A glutamate on a helix near the C-terminus marked this site on the target, a VRR-NUC domain-containing protein. It lay beside an aspartate and about a turn from a pair of glycines, where the helix had no side chains to cover its backbone. The binder was a nanobody (VHH). All structures and binding effects described here were computed, not measured.

Target sequence: MVKGAAILQESTIERKLVTEVKKRGGLAVKFVSPGFDGVPDRLVLFPGGVFAFVELKAPGKNLRPLQELRARQLTALGFRVYRIDNKEMIGGVLDEIQTA

Starting nanobody: QVQLQESGGGLVQPGGSLRLSCAASGFTLSDYRMSWVRQAPGEGREWVSDINSNNGNKYYADSVKGRFTIARDNVKNTLYLLMDSLKSDDTAVYYCARGNGPRGGPIGPDYWGQGTQVTVSS

Predicted structure:
Amino acid sequence: MVKGAAILQESTIERKLVTEVKKRGGLAVKFVSPGFDGVPDRLVLFPGGVFAFVELKAPGKNLRPLQELRARQLTALGFRVYRIDNKEMIGGVLDEIQTA
Amino acid sequence: QVQLQESGGGLVQPGGSLRLSCAASGFTLSDYRMSWVRQAPGEGREWVSDINSNNGNKYYADSVKGRFTIARDNVKNTLYLLMDSLKSDDTAVYYCARGNGPRGGPIGPDYWGQGTQVTVSS
């Protein structure tokens, strides 16, 4: 794995996510929880109170164990958590968030 | 009790076609976003295609766009991947995976099948 290339790919996916959410009238804000590690990278918010958590990964990279645990915890509470590792997934994920 | 079973893989020449099937049991396919994901030897898993739960909208990775078609048959509770114009780069084990449902979705490997091998070689 080339670490520099993976960082560039993830940041490209992140930038496209932010842009596409804004185009759709929403906000993709960073989600930070000091003392509660492994939370998803972003909260994607749309008009009408519709939202989901989004975890961004470089292509082919899996969630780390703590990230997986956090995603399961959030899902168990009834929240949607999406993993995006390809910029072409973004449209479909946002469509699904907005239609629920 | 949730099961996904892929089939339809095989050896094919470049330019050839295959149809992969993923028989689902223990849940209603159309309630969930469903995916095809592939893994080439020595590589990580690569997302190929999604079909969204409610509206059935279809999405593809750039590497397969225009050549592959995802589809589902709600009567047979089966997901398909129709692959045309196959290239050597498409050689991989193909998995179907269950994604998010109406209340969100679980994340983990117990939401995909055993996989089916596709080999594209001259």

Residues are numbered sequentially along each chain, not by an antibody scheme. In the starting model, the nanobody's Arg33 formed a salt bridge with that glutamate, Glu96, and its Tyr59 lay over target Gly91 and Gly92. Framework residues met the target around Glu88, while CDR3 reached the strand carrying target Val81 and Tyr82. Each round made one mutation in the parent, the best design up to that point.

## Round 1: R103D

Arg103 in CDR3 only grazed target Gly78, Phe79 and Arg80. On this prediction, R103D would make binding much weaker. The variant could not be placed reliably on the target, a result that such faint contacts did not explain.

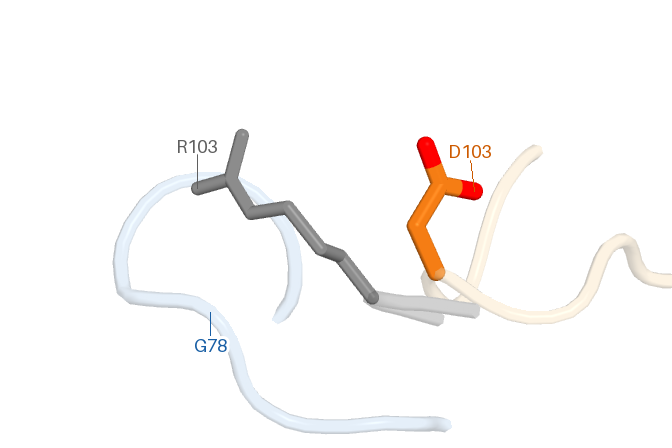
R103D near target Gly78, with the old side chain in gray, the new one in orange and the target in blue. In every panel, a dashed line is a polar contact in that particular model; only those that persist from model to model count as bonds in the text.

## Round 2: N54K

Asn54 in CDR2 had no consistent contact with the target. In our computational screen, N54K was predicted to strengthen binding, and it was carried forward. The lysine just reached target Thr99, and binder Asn57 gained a hydrogen bond to target Asp95, although binder Arg33, Asn52 and Ile107 lost contacts. A long, positive side chain probably suited this acidic stretch of helix.

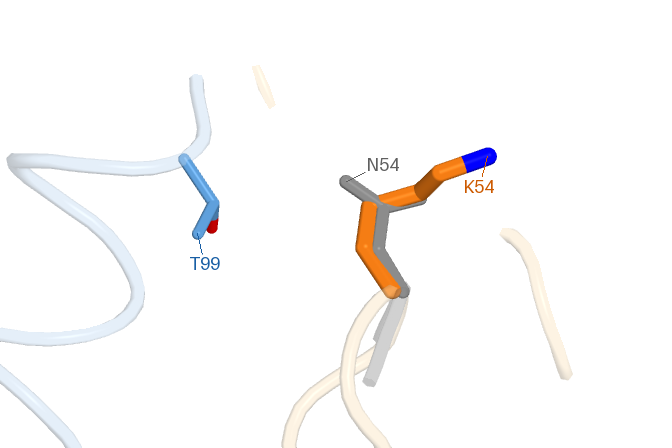
N54K beside target Thr99, with the old binder laid onto the new pose.

## Round 3: R33S

Arg33 in CDR1 rested against target Glu96 and paired with its charge. R33S was a large predicted loss for binding. No dependable pose emerged, probably because serine offered neither the reach nor the charge of arginine.

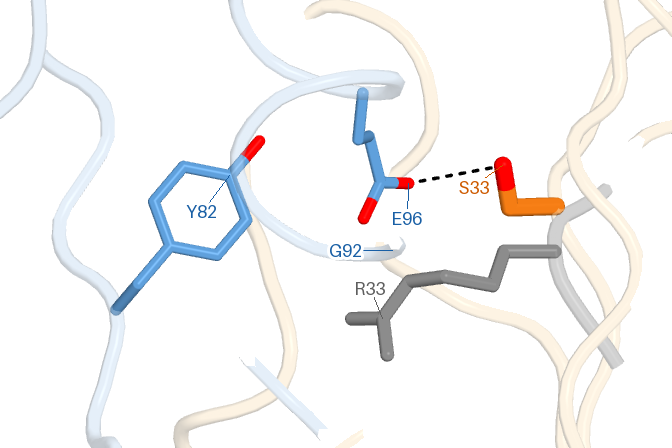
R33S with target Tyr82, Gly92 and Glu96.

## Round 4: P106Y

Pro106 in CDR3 lightly brushed target Val81. In the P106Y variant, modelled recognition of the target was poorer than in the parent. Yet the tyrosine made backbone hydrogen bonds with target Val81 and Arg83 and leaned on Tyr82 and Met89. These gains did not explain the result; proline's ring may have been holding the loop in a useful shape.

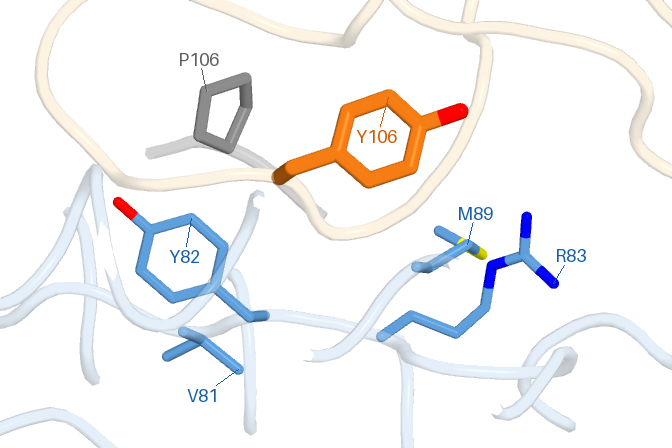
P106Y with target Val81, Tyr82, Arg83 and Met89.

## Round 5: Y59S

Tyr59 in CDR2 covered target Gly91, Gly92 and Asp95 and hydrogen-bonded to the aspartate. Predicted binding worsened sharply with Y59S. The variant had no convincing pose. Glycines let a flat ring lie close to a helix backbone, and serine, despite its hydroxyl, was probably too short to fill that space.

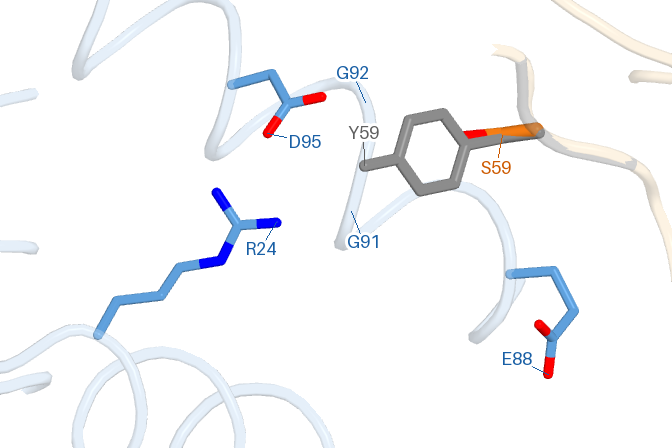
Y59S laid onto the parent's pose, near target Gly91, Gly92 and Asp95.

## Round 6: N57L

Asn57 in CDR2 hydrogen-bonded to target Asp95. By this calculation, N57L would make binding far weaker. Leucine scarcely met the aspartate, and binder Asp62 lost a salt bridge to target Lys87, although binder Asn52 and Ser53 gained hydrogen bonds. The likely cost was replacing a carboxylate's polar partner with hydrocarbon.

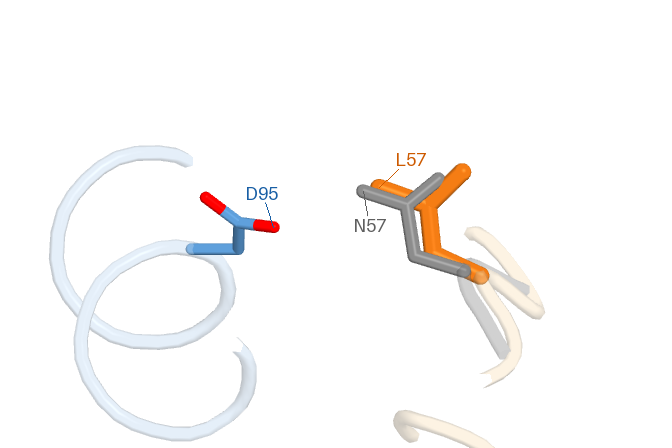
N57L beside target Asp95, with the old binder laid onto the new pose.

## Round 7: Y59E

Y59E put an acid in place of the binder's ring over target Gly91, Gly92 and Asp95. Our screen predicted that it would greatly weaken binding. No reliable complex was found. Besides lacking the ring, glutamate may have been repelled by Asp95.

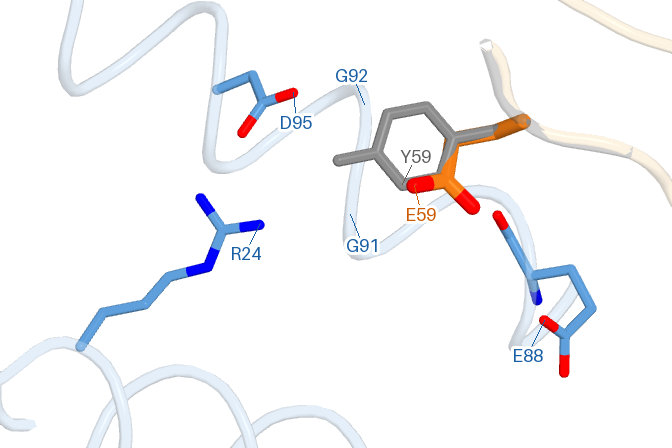
Y59E laid onto the parent's pose, near target Glu88, Gly91, Gly92 and Asp95.

## Round 8: R33K

R33K kept the positive charge with which binder Arg33 had engaged target Glu96. It was a computed loss for binding. Lysine still lay against Glu96 but formed no salt bridge, suggesting that the reach and geometry of arginine's guanidinium group mattered beyond its charge.

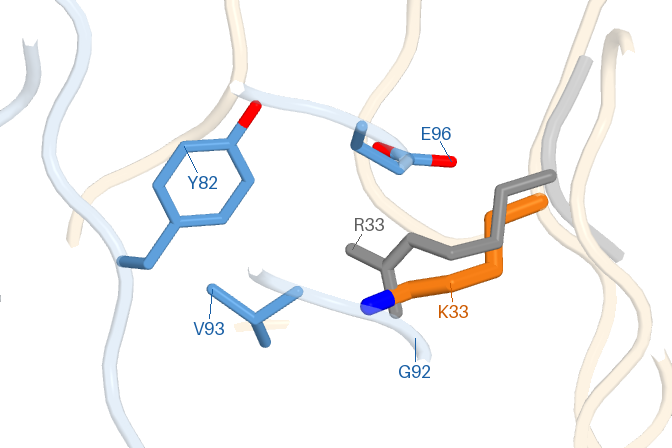
R33K with target Tyr82, Gly92, Val93 and Glu96.

## Round 9: Y59M

Y59M swapped the binder's tyrosine, which spanned the target's glycine pair and Asp95, for a flexible hydrophobic chain. Predicted recognition was much poorer than in the parent. The variant's placement was uncertain, and hydrophobic bulk alone was apparently insufficient.

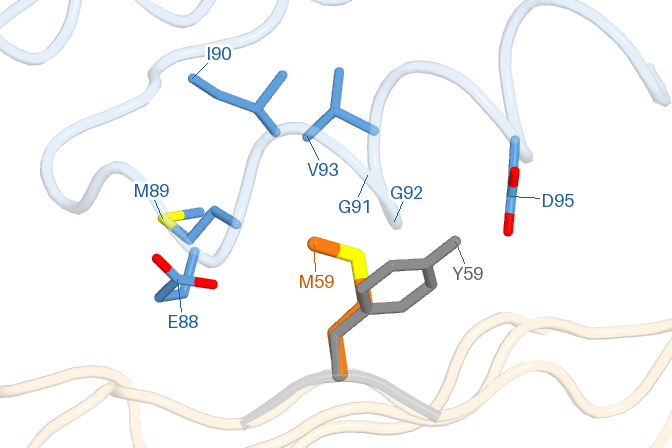
Y59M laid onto the parent's pose, near target Glu88 through Val93 and Asp95.

## Round 10: G105L

Gly105 in CDR3 skimmed target Arg80, Val81 and Tyr82. Modelled binding worsened with G105L. Leucine settled against target Thr75, but the salt bridges from binder Arg33 to target Glu96 and from binder Asp62 to target Lys87 disappeared. The added bulk may have nudged the nanobody away from better contacts.

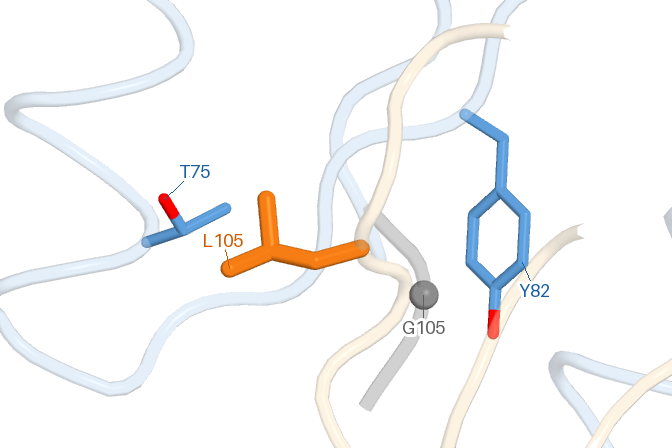
G105L with target Thr75 and Tyr82.

## Round 11: R103G

Binder Arg103 made only a glancing contact with target Arg80. On this prediction, R103G would make binding stronger, so it joined N54K in the parent. Glycine had no lasting contact itself, but binder Arg33 now pressed on target Gly92 and Val93, and binder Lys54 hydrogen-bonded to the backbone of target Thr99. Since aspartate had also removed the positive charge and fared badly, added loop flexibility seemed a likelier reason than relief of repulsion alone.

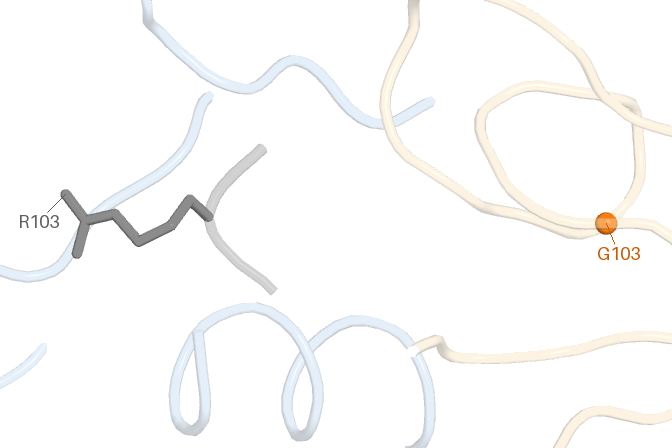
R103G, with the old binder laid onto the new pose and no target residue near enough to draw.

## Round 12: P106L

In the new parent, binder Pro106 sat against target Tyr82. In our screen, P106L was predicted to weaken binding. Leucine met target Ala71 instead, and binder Arg33 lost its contacts with target Gly92 and Val93. Replacing the rigid proline may have disturbed packing beyond CDR3.

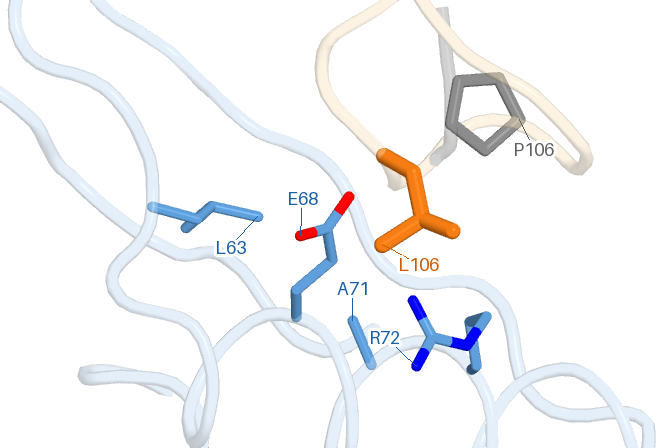
P106L near target Leu63, Glu68, Ala71 and Arg72, with the old binder laid onto the new pose.

## Round 13: R33L

Binder Arg33 lay along target Gly92, Val93 and Glu96, forming a salt bridge with the last. R33L was a predicted loss for binding. Leucine touched target Tyr82 and Glu96 in a shifted pose, where binder Asn52 and Ser53 gained hydrogen bonds and Asn57 lost its own. Nonpolar packing seemed to replace only part of arginine's role.

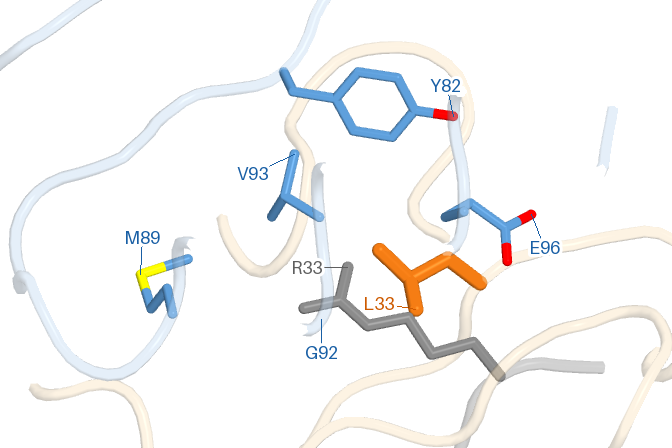
R33L with target Tyr82, Met89, Gly92, Val93 and Glu96.

## Round 14: Y59F

Y59F kept the binder's ring that had covered the target glycines, removing only the hydroxyl suited to bonding with target Asp95. Computed recognition was far poorer than in the parent. Even this small change left no trustworthy pose, implying that the ring needed its hydrogen bond.

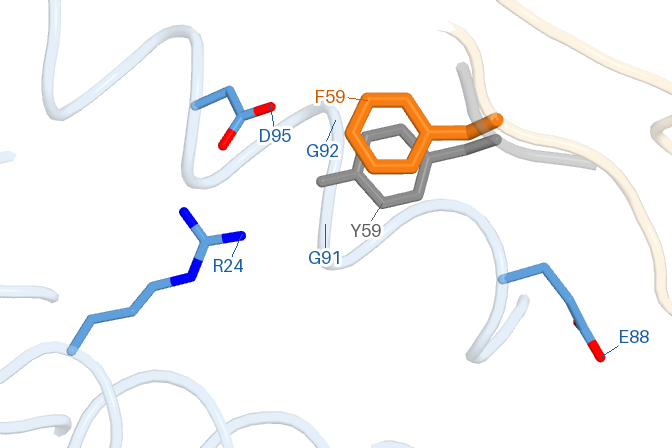
Y59F with target Arg24, Glu88, Gly91, Gly92 and Asp95.

## Round 15: P106Y

P106Y was now made in the parent carrying R103G, where the proline rested on target Tyr82. Predicted binding worsened greatly. The pose shifted, with the tyrosine against target Leu63, Ala71, Thr75 and Val81, while binder Arg33 lost its salt bridge and its contacts with target Gly92 and Val93. The new packing apparently came at the expense of the grip on that helix.

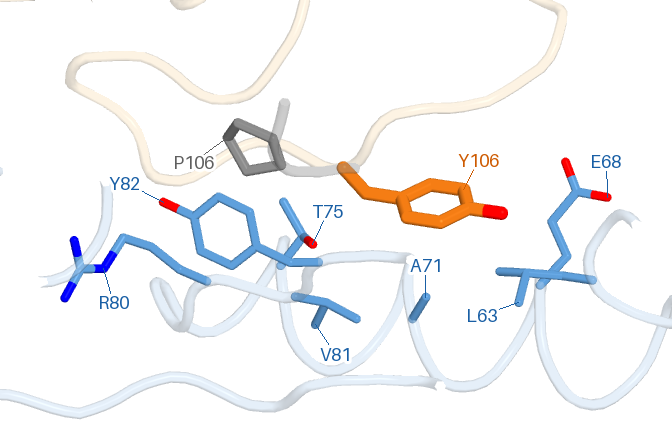
P106Y with target Leu63, Ala71, Thr75, Val81 and Tyr82.

## Round 16: I107H

Ile107 in CDR3 nestled against target Ala71 and Val81 and shared a backbone hydrogen bond with the valine. According to the model, I107H would make binding much weaker. Histidine met target Leu63 and Glu68 instead, without the backbone bond. Its polar ring probably fitted this small nonpolar patch poorly.

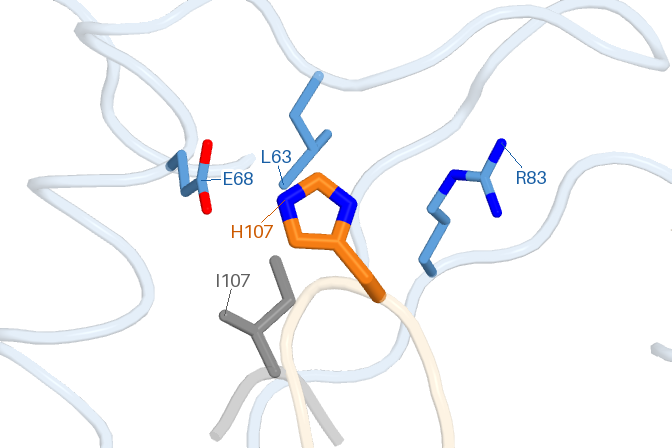
I107H near target Leu63, Glu68 and Arg83, with the old binder laid onto the new pose.

## Round 17: N52F

Asn52 in CDR2 was in marginal contact with target Asp95, Glu96 and Thr99. The screen predicted that N52F would severely weaken binding. No clear binding mode emerged, perhaps because a large hydrophobic ring crowded these polar residues.

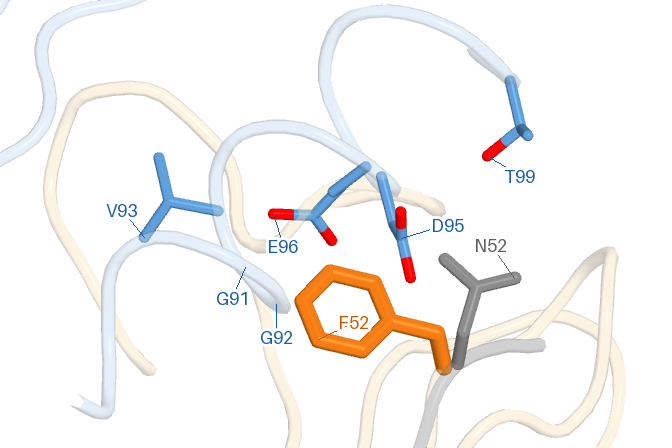
N52F laid onto the parent's pose, near target Gly92, Asp95, Glu96 and Thr99.

## Round 18: Y59G

Y59G removed the whole binder side chain that had lain across target Gly91, Gly92 and Asp95. It was a large computed loss for binding. The model settled on no reliable arrangement, presumably because both the packing and the hydrogen bond were gone.

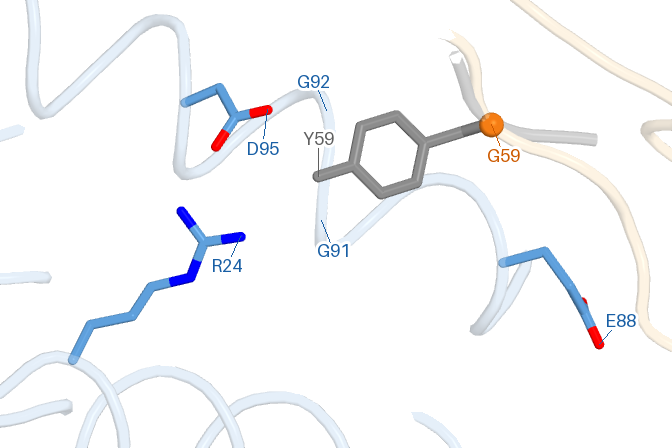
Y59G with target Arg24, Glu88, Gly91, Gly92 and Asp95.

## Round 19: Y59N

Y59N placed a shorter hydrogen-bond donor where binder Tyr59 had met the target's glycines and Asp95. In this variant, predicted recognition was far poorer than in the parent. Asparagine only grazed target Gly92, and binder Asn57 also lost its bond to Asp95. A donor seemed to be of little use without the ring to position it.

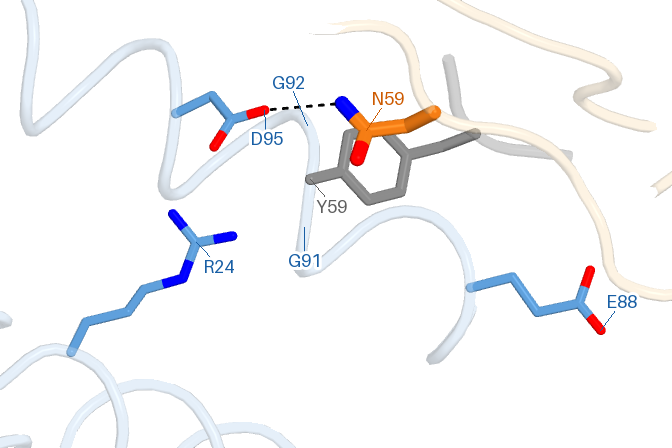
Y59N with target Arg24, Glu88, Gly91, Gly92 and Asp95.

## What the predictions favored

The best design carried N54K and R103G. It was predicted to bind far better than the starting nanobody, with moderate confidence in its modelled interface.

Final nanobody: QVQLQESGGGLVQPGGSLRLSCAASGFTLSDYRMSWVRQAPGEGREWVSDINSKNGNKYYADSVKGRFTIARDNVKNTLYLLMDSLKSDDTAVYYCARGNGPGGGPIGPDYWGQGTQVTVSS

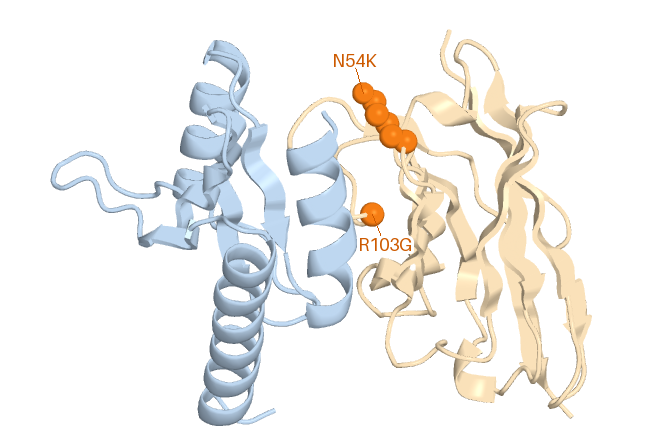
The final complex, with the target in pale blue, the binder in pale orange and the mutations N54K and R103G as orange spheres.

The predictions favored a binder anchored on the target's C-terminal helix. Binder position 59 needed tyrosine, apparently for both its ring over target Gly91 and Gly92 and its hydrogen bond to Asp95. Position 33 did best with arginine against target Glu96. Nearby, asparagine was preferred at binder position 57, where it bonded to Asp95, and lysine at 54, where it reached target Thr99.

In CDR3, the models favored proline at 106 against target Tyr82, nonpolar isoleucine at 107 against target Ala71 and Val81, and glycine at 103. Framework Trp47, Asp62 and Lys65 covered target Asn86 through Met89 with packing and salt bridges, but were never varied.

On these predictions, the changes to avoid were replacing binder Tyr59 or Arg33, even conservatively, adding hydrophobic side chains at 52 or 57 beside the target's acids, and introducing aspartate at 103 or histidine at 107. Bulky residues at 105 and 106 were also disfavored, even though they made new contacts.